# Fitting a helical minibinder to a DUF2378 family protein

A patch of leucines, valines and aromatic rings offers few hydrogen bonds to steer a partner into place. A binder must recognise it mostly by shape, covering nonpolar surface without crowding it. That is the problem posed by our target, a DUF2378 family protein from Polyangium, of which the sequence here may be one domain.

Target: MQAVEPGRVVSKVRSLDELVGAHPESLRRIYAAGSALDPSSIGEGRGRVLALVAAPGAFLAVRSLVRLLATDLLPWEGKAIESEIGWNLLKGGRRVAPFRVERAESSLDGGPTLVFRYDDPAQGHAWPVRALRDELRSITPGLGIGPVIFDQGGAPRVIAWWGLSFSR

Starting 73-residue minibinder: DKEFLAFVLAILAVALLSRSSSSSSSSSKKTVKDVIEAAINGDADGFRKVIRAASGGSVDEEVLEALLEALRR

Every structure and binding outcome below is computed, and nothing has been measured. Each step mutates the best design so far, which we call the template. Initially, the binder's helix 1 supplies most contacts, while helix 2 reaches the target's Leu65 and helix 4 its Trp127.

## Helices 1 and 2

By the model's reckoning, the L12I, V32I variant binds about as well as the template, which stays. In helix 1, Leu12 lies against the target's Pro128, Phe150 and Ile159; isoleucine, branching closer to the backbone, misses Ile159. In helix 2, either side chain at position 32 meets the target's Leu65.

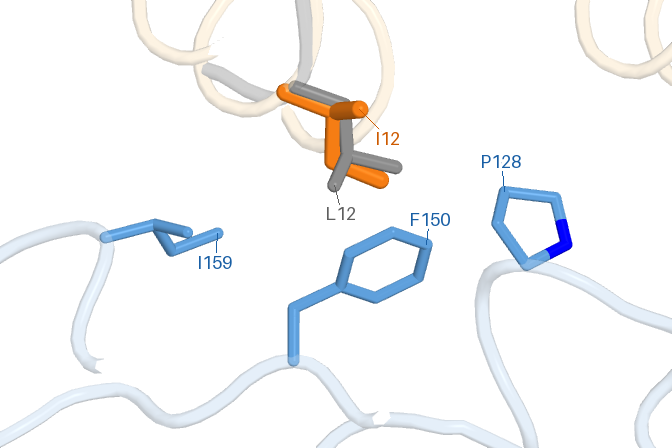
L12I beside the target's Pro128, Phe150 and Ile159, with the old side chain gray, the new one orange and target residues blue. Throughout, dashed lines are the polar contacts of just the one model drawn; the text goes by what most predictions agree on, which may be fewer bonds.

In the V14E, K29R variant, the predicted interaction is greatly weakened, and no reliable pose emerges. The binder's Val14 rests on the target's Leu52, where a carboxylate would probably be costly to bury. Lys29 only grazes the target's Ser64 and Leu65, and arginine keeps its charge, so V14E is the likelier, though unproven, cause.

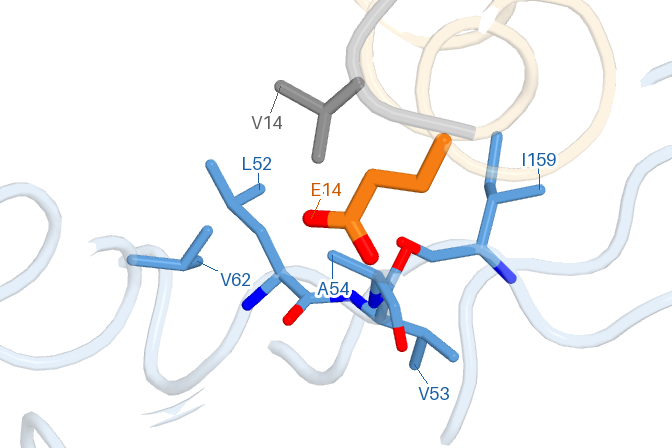
V14E laid onto the earlier pose, near the target's Leu52, Val53, Ala54, Val62 and Ile159.

## Helix 4 and the contacts on either side

If we introduce S23R and L67Q, we see little change in predicted binding, and keep the template. Loop position 23 makes no lasting contact either way. Polar Gln67 gives up leucine's contact with the target's Trp127, and the pose shifts. The binder's Phe47 and Arg48 replace Ala66 against that ring, and Val14 replaces Val32 against the target's Leu65, perhaps offsetting the loss.

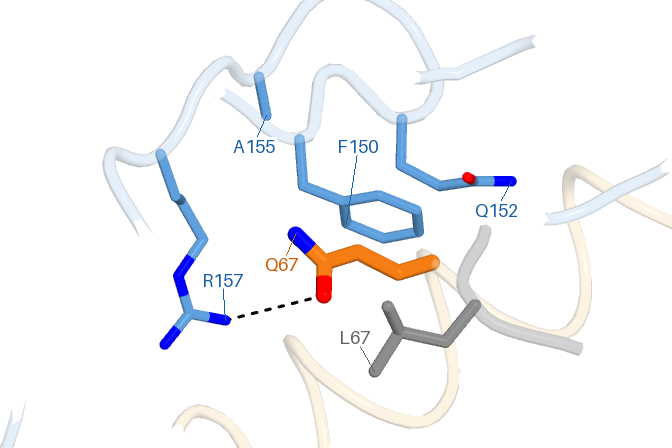
L67Q with the old binder laid onto the new pose, showing the target's Phe150, Gln152, Ala155 and Arg157.

With F4Q and L67Y, the modelled complex forms far less readily, and its pose is uncertain. The binder's Phe4 occupies a pocket lined by the target's Trp76, Asn88, Val96, Ala97 and Val129. Glutamine would fill this mostly nonpolar space poorly, though tyrosine beside the target's Trp127 may also contribute.

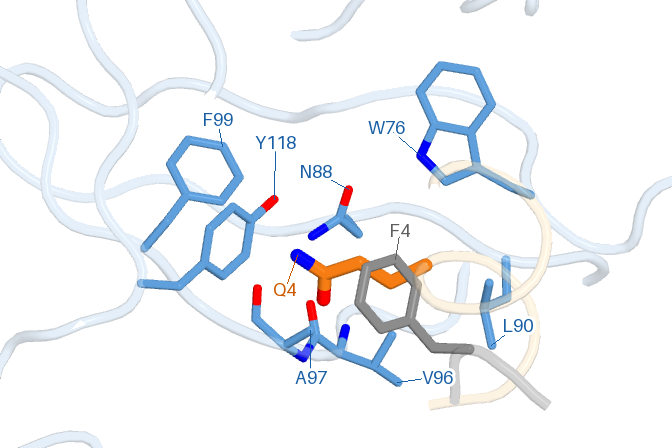
F4Q laid onto the earlier pose, among target residues including Trp76, Asn88, Val96 and Ala97.

The model rates the K29A, I36K variant a weaker binder than the template and cannot place it confidently. Neither helix 2 residue has a firm target contact in the template, so lost contacts explain little. Lys36 might bring charge too near the target's leucines, or disturb the binder's fold.

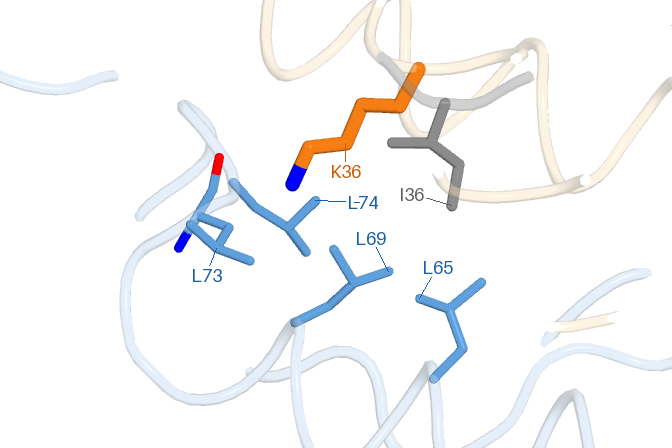
I36K laid onto the earlier pose, near the target's Leu65, Leu69, Leu73 and Leu74.

In the V8A, A70F variant, the computed interaction is much weaker, with no dependable pose. Shrinking the binder's Val8 could leave a gap over the target's Leu132. Meanwhile Ala70, which just brushes the target's Trp127 and Pro128, becomes a ring that may not fit. Either could be responsible.

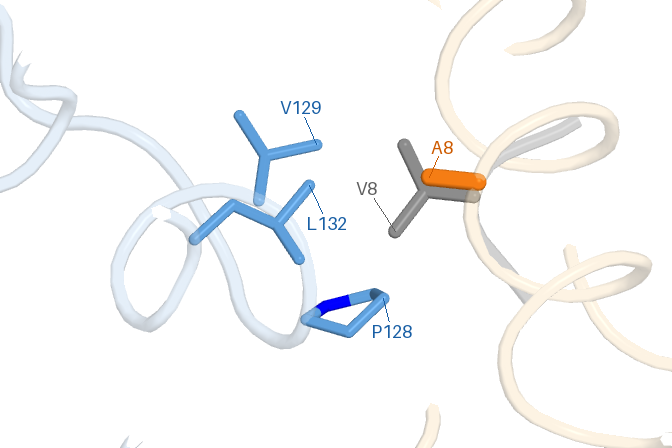
V8A beside the target's Pro128, Val129 and Leu132.

If we introduce L67M alone, we see tighter predicted binding, and this becomes the template. Both side chains lie on the target's Trp127, so no new partner explains the gain. Flexible methionine, with its polarisable sulfur, may settle better against the indole ring.

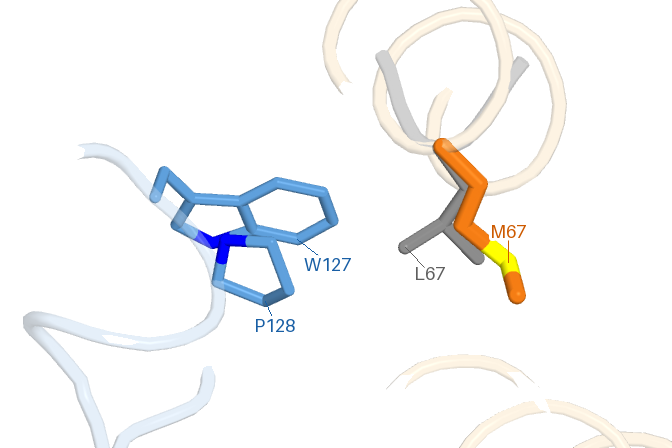
L67M beside the target's Trp127 and Pro128.

With A66Y and A70F, the complex is predicted to form far less readily, and no trustworthy pose is found. Both binder alanines touch the target's Trp127 in this template, so two added rings could crowd it. A70F has now appeared in two large losses, but never alone.

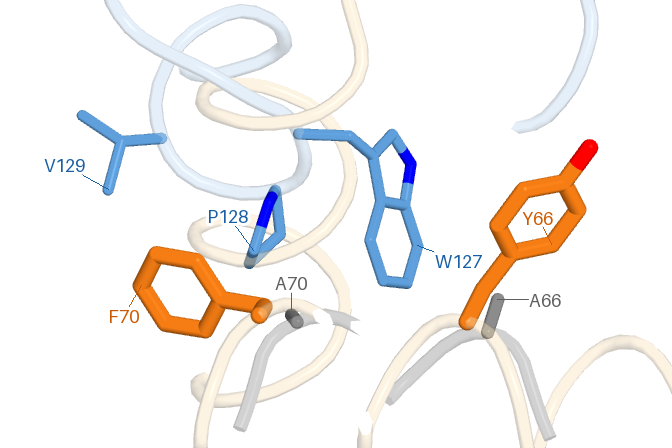
A66Y and A70F laid onto the earlier pose, near the target's Trp127, Pro128 and Val129.

## The end of helix 1 and the leucine patch

By the model's reckoning, the S18L, V32I variant is a stronger binder, and both mutations enter the template. Loop residue Ser18 touches the target's Ala54, whereas Leu18 finds no stable partner; Ile32 keeps the contact with the target's Leu65. The additions lie elsewhere: the binder's Val14 reaches Ala54, and its Leu16 meets the target's Phe150 and Arg157. Helix 1 may be better seated, but neither mutation can take sole credit.

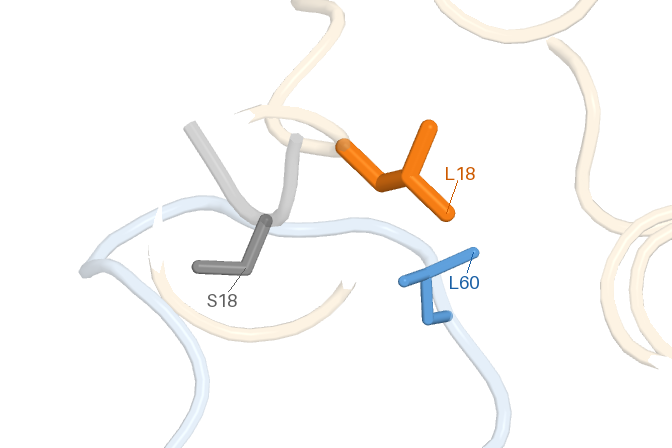
S18L with the old binder laid onto the new pose, showing the target's Leu60.

In the variant carrying only L12I, the predicted interaction is weakened. Position 12 again loses the target's Ile159, and the new Val14 and Leu16 contacts disappear, although the binder's Phe4 gains the target's Leu90. Leucine's shape seems to help seat this stretch of helix, and we keep it.

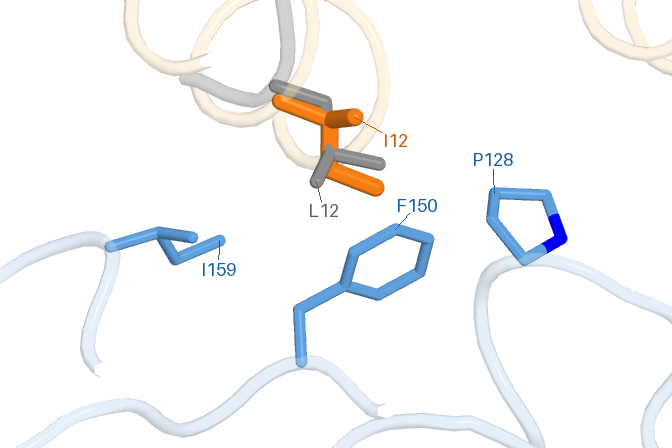
L12I beside the target's Pro128, Phe150 and Ile159.

If we introduce I36A, computed binding holds steady, and the template stays. The binder's Ile36 now touches the target's Leu65 and Leu74. Alanine gives up both, and Val14 leaves the target's Ala54, so these contacts appear dispensable. Any harm from the earlier Lys36 would therefore more likely reflect what lysine adds than what isoleucine supplied.

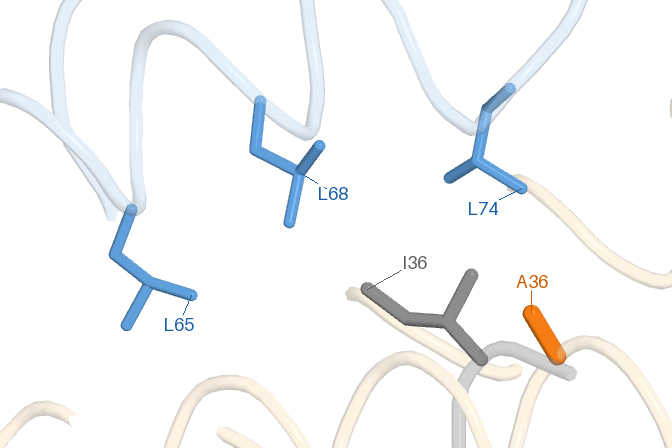
I36A beside the target's Leu65, Leu68 and Leu74.

With L12I and V63L, the modelled complex forms about as readily, and neither is adopted. Ile12 still misses the target's Ile159, and Val14 loses the target's Ala54. In helix 4, however, Leu63 rests on the target's Trp127, which valine only skims, and Ala70 joins it. Since L12I alone weakens this template in the model, V63L appears to compensate.

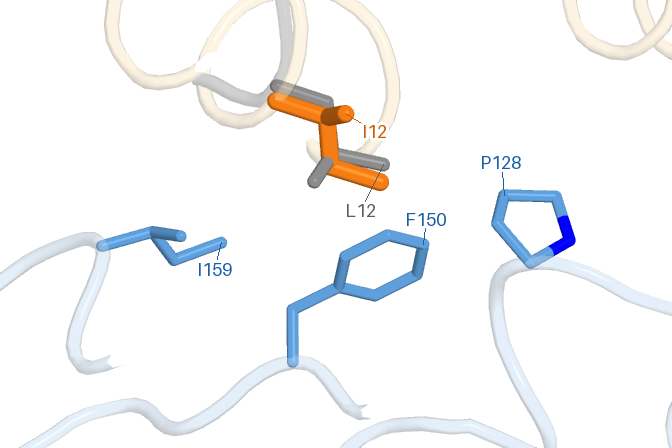
L12I, in the variant with V63L, beside the target's Pro128, Phe150 and Ile159.

## The flanks and start of helix 1

The model judges the A10L, A66R variant a stronger binder, making it the template. Ala10 has no regular partner, while Leu10 lightly touches the target's Leu69 and Leu74. Arg66 keeps alanine's contact with the target's Trp127, possibly adding a cation–π attraction. The binder's Val8 gains the target's Pro128, Leu18 gains Ala58, and Val14 trades Ala54 for Val62. We cannot divide the credit between the mutations.

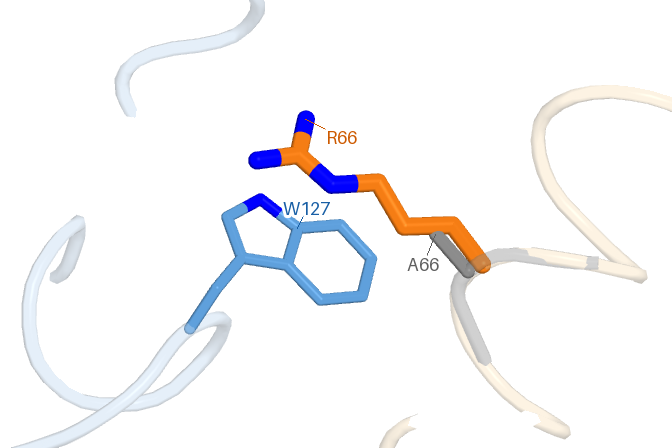
A66R beside the target's Trp127.

In the F4K variant, the predicted interaction is severely weakened, leaving no convincing pose. This step isolates the binder's Phe4. Lysine replaces the ring in the target's Trp76 pocket with a flexible, charged chain, probably sacrificing packing and burying charge. The earlier F4Q result is consistent with a need for nonpolar bulk here.

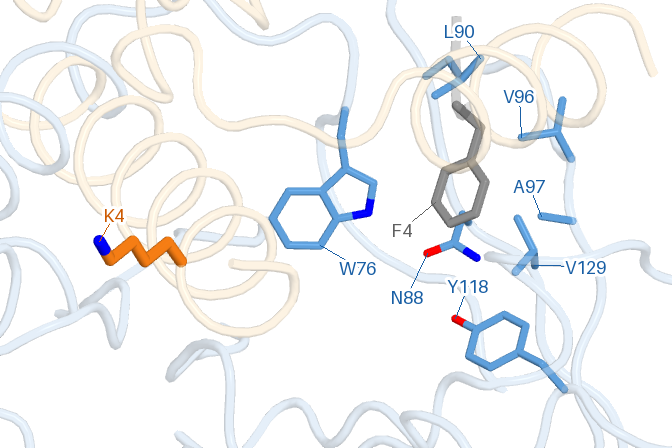
F4K laid onto the earlier pose, among target residues including Trp76, Asn88, Val96 and Val129.

If we introduce L5V and S21A, we see looser predicted binding, and discard both. The binder's Leu5 lies on the target's Pro128, whereas shorter valine merely grazes Val129. Loop residue 21 stays faintly in touch with the target's Ala61 but leaves Gly57. The binder's Leu9 and Leu18 also lose Pro128 and Ala58, respectively. Reduced coverage of the proline is a plausible cause, though the mutations are not separated.

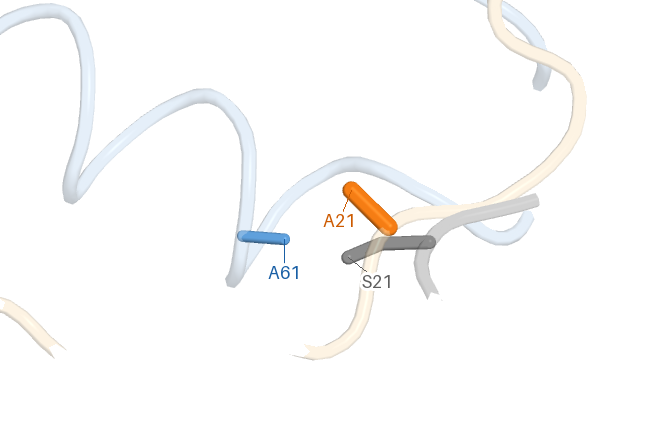
S21A beside the target's Ala61.

## The assembled interface

The best design carries A10L, S18L, V32I, A66R and L67M. It is predicted to bind far better than the starting design, with a confidently modelled interface.

Final sequence: DKEFLAFVLLILAVALLLRSSSSSSSSSKKTIKDVIEAAINGDADGFRKVIRAASGGSVDEEVLERMLEALRR

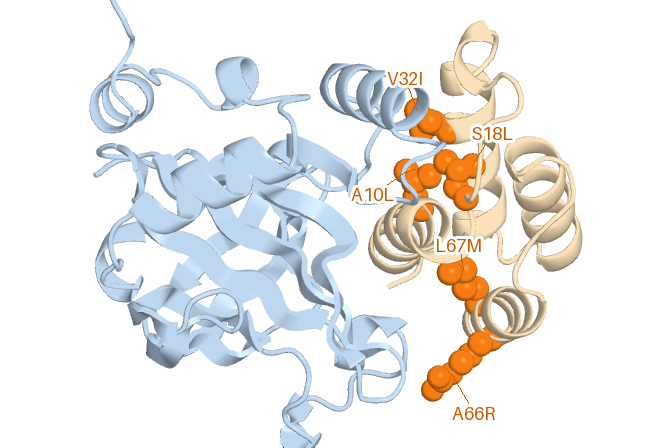
The whole final complex, with the target pale blue, the binder pale orange and side chains that differ from the start as orange spheres.

## What this target wants

The predictions favor a largely nonpolar face on binder helix 1, with Phe4 in the target's Trp76 pocket and leucine at position 12 reaching the target's Ile159. Binder residues Leu5, Phe7, Val8, Leu9, Ile11, Val14 and Leu16 extend that face. Polar contacts, untested here, mark its ends: Asp1 and Glu3 form salt bridges with the target's Arg94, and the Ala15 backbone hydrogen-bonds to its Arg157.

On the flanks, the favored design puts Ile32 against the target's leucine patch and long, flexible Met67 and Arg66 against its Trp127. The predictions argue most clearly against lysine at binder position 4 and, less strongly, isoleucine at 12. On the evidence of paired mutations only, they also discourage glutamine at 4, charge at 14 or 36, smaller side chains at 5 or 8, and aromatic bulk at 66 or 70.